# Design review: a minibinder against a Dyadobacter nuclear transport factor 2 family protein

The starting design is a 67-residue helical minibinder that sets its first two helices against a nuclear transport factor 2 family protein from Dyadobacter. All structures and binding outcomes described here are computed, not measured.

Target sequence: MIDMKQFSNEWIEAWNDHDIEKILSHYSEDIEFYSPIIKQLGTNSEGVIRDKNTLKDYFQKALGLYPDLFFNLHEILVGTESLILFYSSVNNKKSAEFMQFDQEGKINFVRAHYN

Starting design: SEAELEARFRQAKQQFEDFVDENLPEELQERAKKEGYATLRVYKKAGDLEGALKAAREKLEEVKKLA

Structure prediction before any mutation:
């Protein structure tokens, strides 16, 4: 069983390090990543990313647009092979991010939510 | 070695974060971490791991003055 608190802290640390490879190491090659921001950044019109190379480009664009990006974790909610992270991001905007894990402990499905 | 220097940097960074979490008033913790991470990223982007280690140790000393 994945230690969800440790996973969350390491995920947050990777983002706060702005370390693209460390961030991507949390994700499966089979990733399905949904976010309303995907459309806003012009990554694709469907609002979903289904491969790690595109996900890398998407995350790199976000780090470039927000060089002061810092996530402050508030809470986690643990589900069956899944997790919701509640955290503050850029401009104190709140995010609730659903993550599902595969058998290797990698994220294979995300739905991100913002206020 | 580079691997040993990386390990020492990670330890110094963790000591900084642990100190902030355990000793600073809650209202100061986010800013201290944000400033610490921002400083350390400058050295990381420059490829200066020795500078990053020194900076992590200096950040720890800075936050000790706030406690």
């Amino acid at each position: 069983m994945i230690d969800m608190k440790q996973f969350s802290n390491e995920w947050i640390e990777a983002w706060n390090d702005h370390d693209i490879e460390k961030i991507l190491s949390h994700y499966s090659e089979d990733i399905e990543f949904y976010s309303p921001i995907i459309k806003q950044l012009g990554t694709n019109s469907e609002g979903v990313i289904r491969d790690k190379n595109t996900l890398k480009d998407y995350f790199q664009k976000a780090l470039g647009l927000y060089p002061d990006l810092f996530f402050n974790l508030h809470e986690i909610l643990v589900g069956t092979e899944s997790l919701i992270l509640f955290y503050s991001s850029v401009n104190n905007k709140k995010s609730a991010e659903f993550m599902q894990f595969d058998q290797e402990g990698k994220i294979n499905f995300v739905r991100a939510h913002y206020n | 070695s580079e691997a040993e220097l990386e390990a020492r940097f990670r330890q110094a960074k963790q000591q900084f974060e642990d100190f902030v979490d355990e000793n600073l008033p809650e209202e100061l913790q986010e800013r201290a971490k944000k400033e610490g991470y921002a400083t350390l990223r400058v050295y990381k982007k420059a490829g200066d791991l020795e500078g990053a280690l020194k900076a992590a140790r200096e950040k720890l000393e800075e936050v000790k003055k706030l406690a």

The target site comprises helical residues E13, N16, D17 and K22, loop residues H18 and P67 through F70, and strand residue N72. Binder helix 2 makes most of the contact. Its E30, K33, K34 and Y37 gather around target F70, while its R41 hydrogen-bonds to target H18 and the backbone of N16 and P67, and its K44 pairs with target D19. From helix 1, binder K13 forms salt bridges with target E13 and D17.

## N23K/E27S

Binder N23 in helix 1 and E27 in helix 2 make no lasting contact with the target. One would expect the N23K/E27S mutant to bind more tightly than the starting design. Neither new side chain engages the target, so direct contacts do not explain the gain. This mutant becomes the working design.

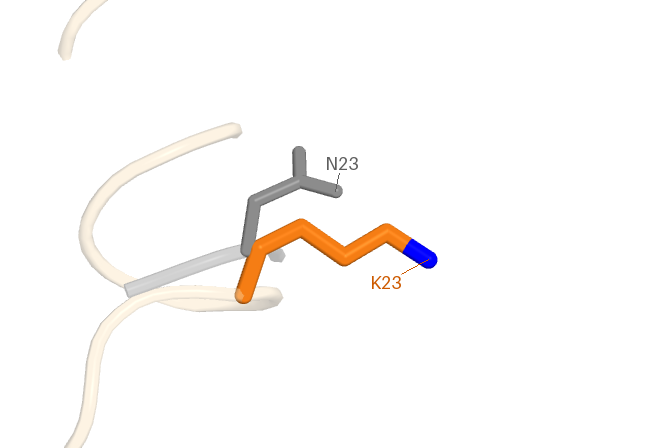
N23K, with the old side chain gray and the new one orange; target residues, blue in close-ups, are too distant to appear here. In every panel, a dashed line is a polar contact in that particular model; some don't hold up in repeat predictions, and the text doesn't count them.

## F16A/E35D

Binder F16 in helix 1 and E35 in helix 2 also lack steady target contacts. The model suggests that F16A/E35D leaves affinity far lower than before. No reliable bound arrangement emerges. Removing a large aromatic ring may loosen the binder's own packing, and aspartate favors helices less than glutamate does, but the two effects cannot be separated. Both mutations are dropped.

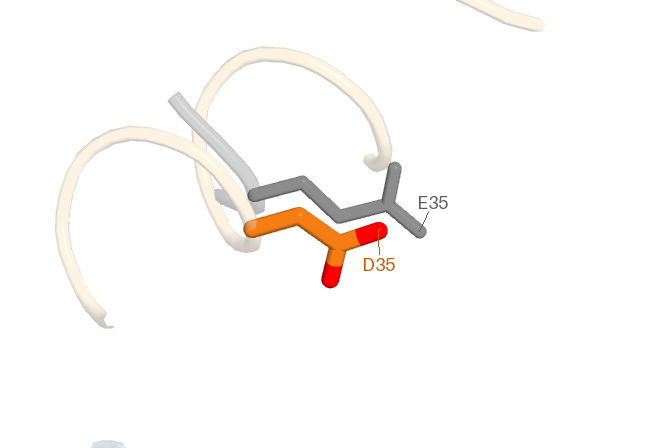
E35D, with no target residue near enough to be drawn.

## E17L/E30K

Binder E17 in helix 1 sits near the like-charged target E13, while binder E30 lies against target F70 and N72 and hydrogen-bonds to the latter. With E17L/E30K, the binder is predicted to rank alongside the working design. L17 only grazes target E13. K30 keeps the F70 contact and bonds to target N92 instead of N72, and binder R41 gains a bond to the target P67 backbone. Gains and losses may cancel, and the working design is unchanged.

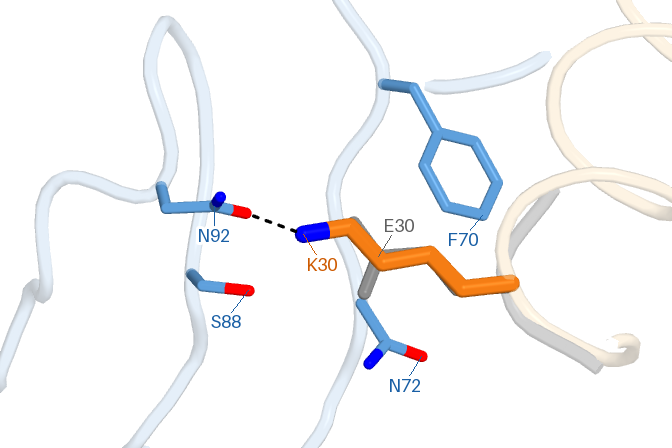
E30K beside target F70, N72, S88 and N92.

## E30V/K44I

Binder E30 touches target F70 and N72, whereas K44, farther along helix 2, has no steady partner in the working design. One would expect the E30V/K44I mutant to bind much more weakly. The binder shifts on the target, taking V30 out of contact and leaving I44 brushing target F70. The displacement probably accounts for the loss, although neither mutation can be singled out as its cause. The pair is not kept.

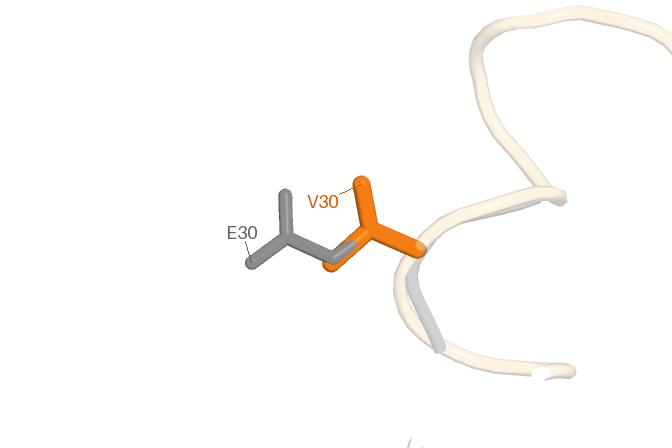
E30V, with the old binder laid onto the new pose and no target residue close enough to show.

## K13M/R41H

Binder K13 pairs with target E13 and D17, and binder R41 bonds to the target N16 backbone while resting on D17 and H18. The model suggests that K13M/R41H sharply lowers affinity, and it cannot place the mutant with confidence. Methionine has no charge for the salt bridges, and histidine lacks arginine's reach, so either could be responsible. The working design stands.

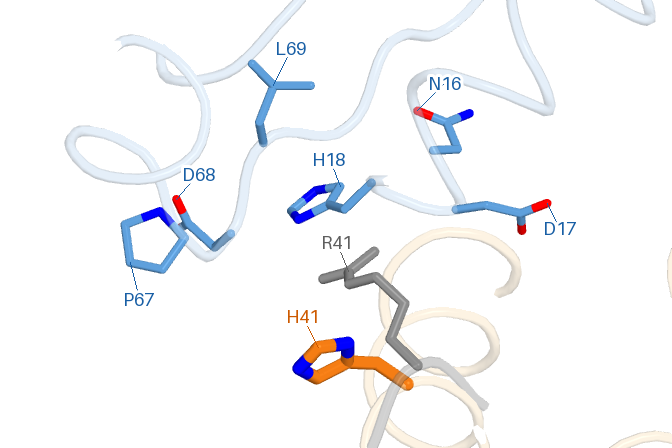
R41H laid onto the earlier pose, with target N16, D17, H18 and P67 through L69.

## E17Q/E30M/K33P/Y37H

Binder E17 lies near target E13, and binder E30, K33 and Y37 all touch target F70. The tyrosine also spans target E13, N16 and D17. With these four mutations, the binder is predicted to rank far below the working design. Its position on the target becomes uncertain. Proline probably disrupts helix 2 and histidine offers less surface than tyrosine, though their shares are unknown. None of the four is retained.

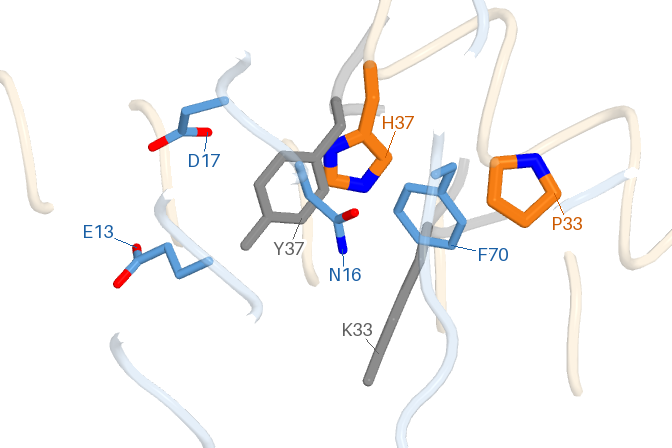
Y37H and K33P near target E13, N16, D17 and F70.

## K13N/K34V

Binder K13 forms salt bridges with target E13 and D17, and binder K34 leans on target F70. One would expect the K13N/K34V mutant to bind far more weakly than the working design. No dependable complex is predicted. Asparagine is short and neutral, and the branched valine may neither reach the ring nor suit the helix as lysine does. Both lysines stay.

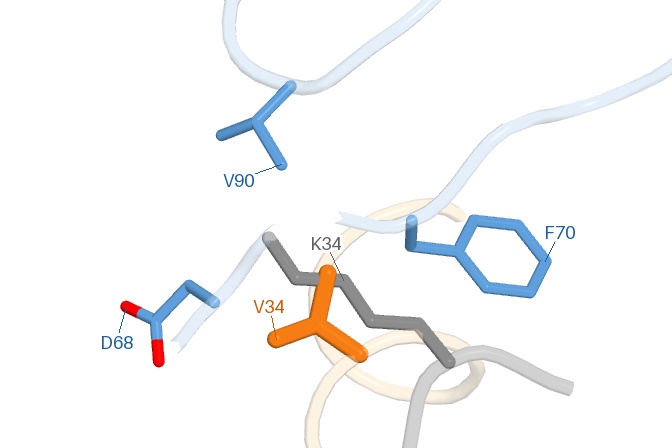
K34V with target D68, F70 and V90.

## E17D/R41I

Binder E17 neighbors target E13, while binder R41 meets target N16, D17 and H18. The model suggests that E17D/R41I leaves affinity much lower than before, with no settled binding mode. Aspartate retains the negative charge, and the isoleucine side chain cannot hydrogen-bond to the target backbone. Losing that bond is a plausible cause, though it is not tested alone. The mutant is set aside.

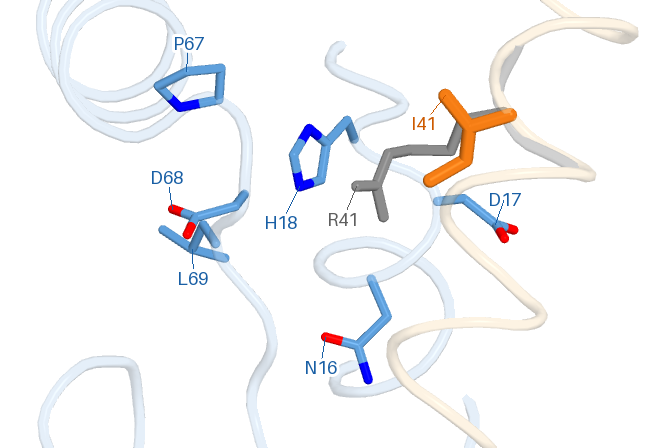
R41I superimposed on the earlier pose, among target N16, D17, H18 and P67 through L69.

## K13N/K34M

The same two binder lysines change again: K13, which pairs with target E13 and D17, and K34, which touches target F70. With K13N/K34M, the binder is expected to rank far below the working design. It has no trustworthy placement. Long, helix-friendly methionine does not rescue the pair, which hints that the shared K13N is costly, although both mutants also remove the charge at position 34. Neither mutation goes forward.

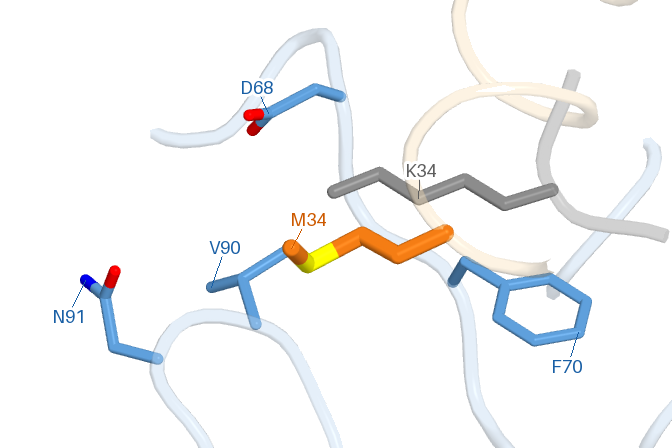
K34M with target D68, F70, V90 and N91.

## E30S/Y37K

Binder E30 contacts target F70 and N72, and binder Y37 lies between the target helix and F70. One would expect the E30S/Y37K mutant to bind much less tightly. The prediction yields no convincing complex. A flexible lysine probably cannot replace the broad face of tyrosine, even beside acidic residues, and serine may weaken the helix. The working design is retained.

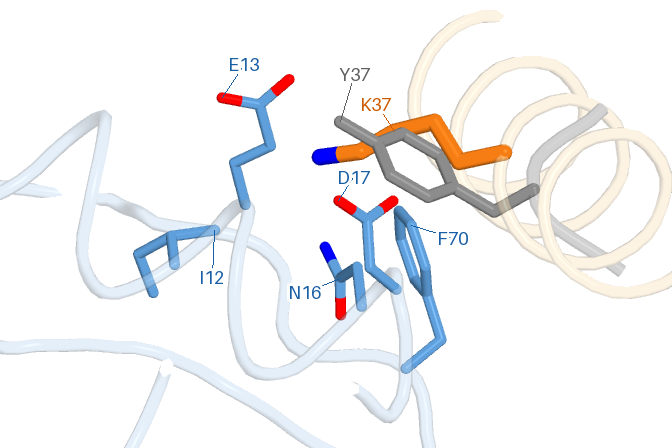
Y37K laid onto the earlier pose, with target I12, E13, N16, D17 and F70.

## E17N/E30D/Y37Q/R41Q

Binder E17 sits near target E13, while binder E30, Y37 and R41 cover the site from target N72 across F70 to H18. The model suggests that these mutations together greatly reduce affinity. No bound geometry is reliable enough to interpret. The glutamines remove both the aromatic ring and the guanidinium group, a likely burden, though the other changes may contribute. All four are discarded.

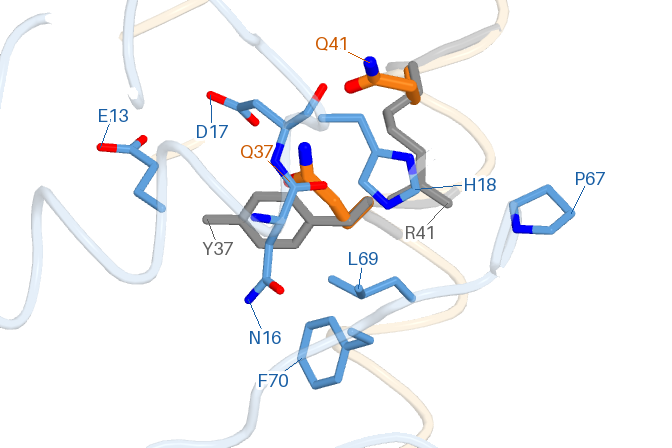
R41Q and Y37Q laid onto the earlier pose, with target E13, N16, D17, H18, P67, L69 and F70.

## E17L/E30V

Two binder glutamates are replaced: E17, near the like-charged target E13, and E30, against target F70 and N72. With E17L/E30V, the binder is predicted to rank above the working design, and it takes over that role.

L17 makes no steady contact, and V30 rests on target F70 without the N72 bond. Binder K34 now meets target D68, binder R41 adds hydrogen bonds to target H18 and the P67 backbone, and binder Y37 loses contact with target E13. Since E17L/E30K makes little difference, valine appears preferable to lysine alongside L17, perhaps as a compact nonpolar neighbor for the ring. The loss with E30V/K44I suggests that context matters.

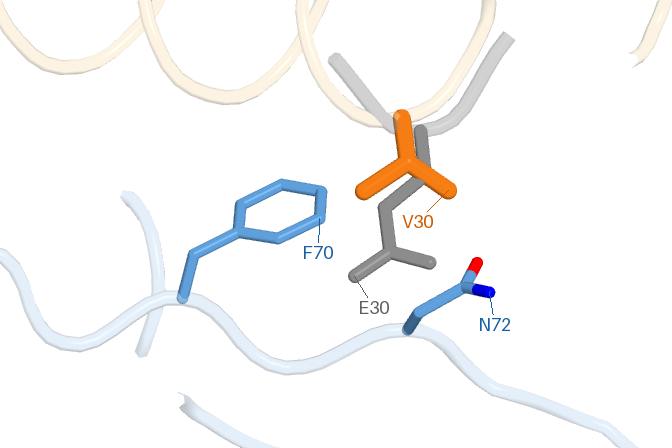
E30V beside target F70 and N72.

## K34L/R41K

Binder K34 now touches target F70 and forms a salt bridge with D68, while binder R41 bonds to target H18 and the backbone of N16 and P67. One would expect the K34L/R41K mutant to bind far more weakly. It cannot be positioned with confidence. Leucine forfeits the salt bridge, and lysine, despite its charge, probably cannot span arginine's set of partners. Neither is adopted.

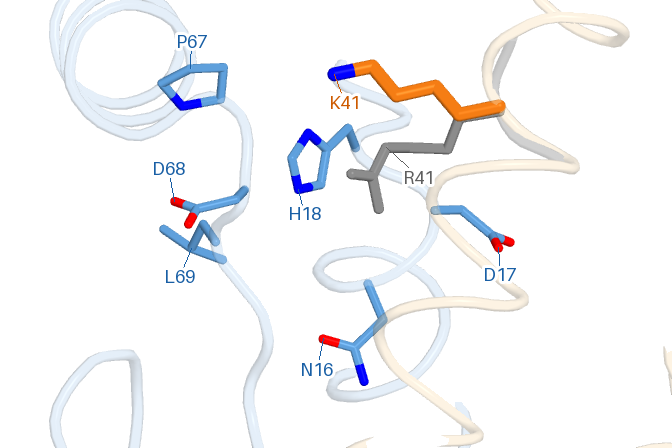
R41K superimposed on the earlier pose, with target N16, D17, H18 and P67 through L69.

## F9Y/Q14K/R31E/V42K

Binder F9 and Q14 lie in helix 1, and R31 and V42 in helix 2, all without persistent target contacts. The model suggests that F9Y/Q14K/R31E/V42K leaves affinity higher than before. The new residues also stay off the target. Binder K13 gains packing against target E13, while binder K34 loses its salt bridge to target D68 and binder Y37 its contact with target D17. These changes do not clearly explain the gain, which may arise within the binder. All four mutations enter the working design.

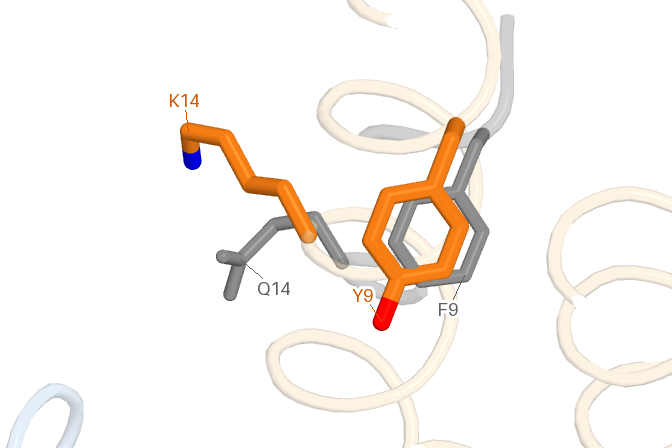
Q14K and F9Y, with no target residue close enough to be drawn.

## K33L/K34Q/Y37F/R41Q

Binder K33, K34 and Y37 surround target F70, with the tyrosine also touching target E13 and N16. Binder R41 bonds to the target backbone at N16 and P67. With all four mutated, the binder is predicted to rank far below the working design. No credible pose remains. Three positive charges leave a helix facing several acidic residues, which may matter, and the mild Y37F cannot be judged separately. The working design is unchanged.

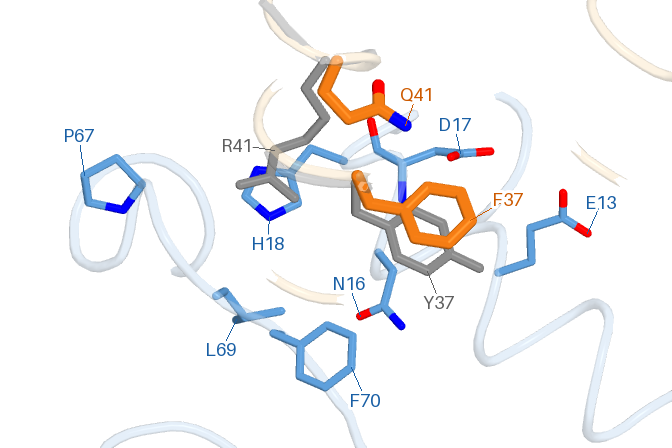
R41Q and Y37F laid onto the earlier pose, with target E13, N16, D17, H18, P67, L69 and F70.

## K33H/R41K

Binder K33 rests on target F70, and binder R41 links the backbone of target N16 and P67 while lying against D17 and H18. One would expect the K33H/R41K mutant to bind much more weakly.

Most contacts nevertheless survive. H33 touches target F70, K41 keeps its packing and bonds to target H18 and the P67 backbone, and binder Y37 regains target D17. The missing bond to target N16 may contribute, but the contacts hardly account for so large a drop. The mutant is not kept.

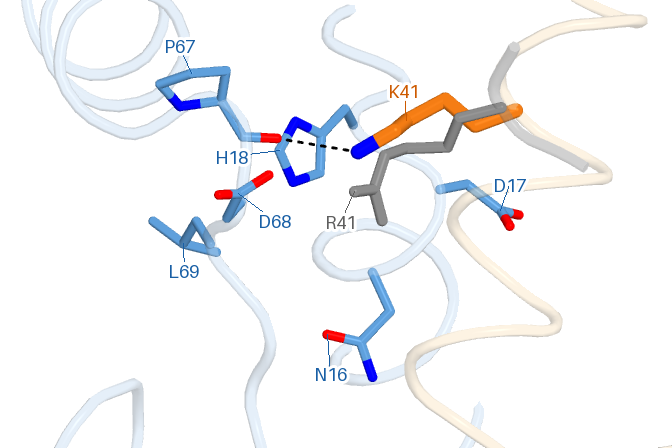
R41K among target N16, D17, H18 and P67 through L69.

## The final design

The best design overall carries F9Y/Q14K/E17L/N23K/E27S/E30V/R31E/V42K. It is predicted to bind far better than the starting design, with a confidently modelled interface.

Final sequence: SEAELEARYRQAKKQFLDFVDEKLPESLQVEAKKEGYATLRKYKKAGDLEGALKAAREKLEEVKKLA

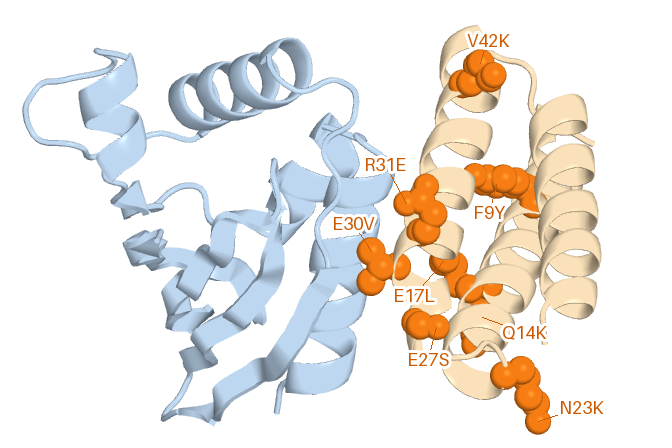
The final complex, with the target pale blue, the binder pale orange and side chains that differ from the start as orange spheres.

## What this target wants from a binder

The predictions favor keeping the five binder residues that carry the final interface. Position 13 suits a long, positive side chain that pairs with target E13 and D17, despite the nearby target K22. Positions 33 and 34 suit lysines, whose aliphatic stems can lie against target F70. Position 37 suits a large aromatic ring spanning target E13, N16 and F70. Position 41 suits arginine, which ties the backbone of target N16 to that of P67. Every mutant that alters any of these five fares far worse in the predictions, even with lysine at 41, although none changes one alone.

The predicted gains come from around this core: replacing binder E17 and E30 with leucine and valine together, and introducing mostly polar or charged residues away from the target. The predictions argue against removing the interface's positive charges or shortening its side chains and, more tentatively, against placing proline in helix 2, pairing E30V with K44I, or trimming a bulky residue such as binder F16 merely because it does not touch the target.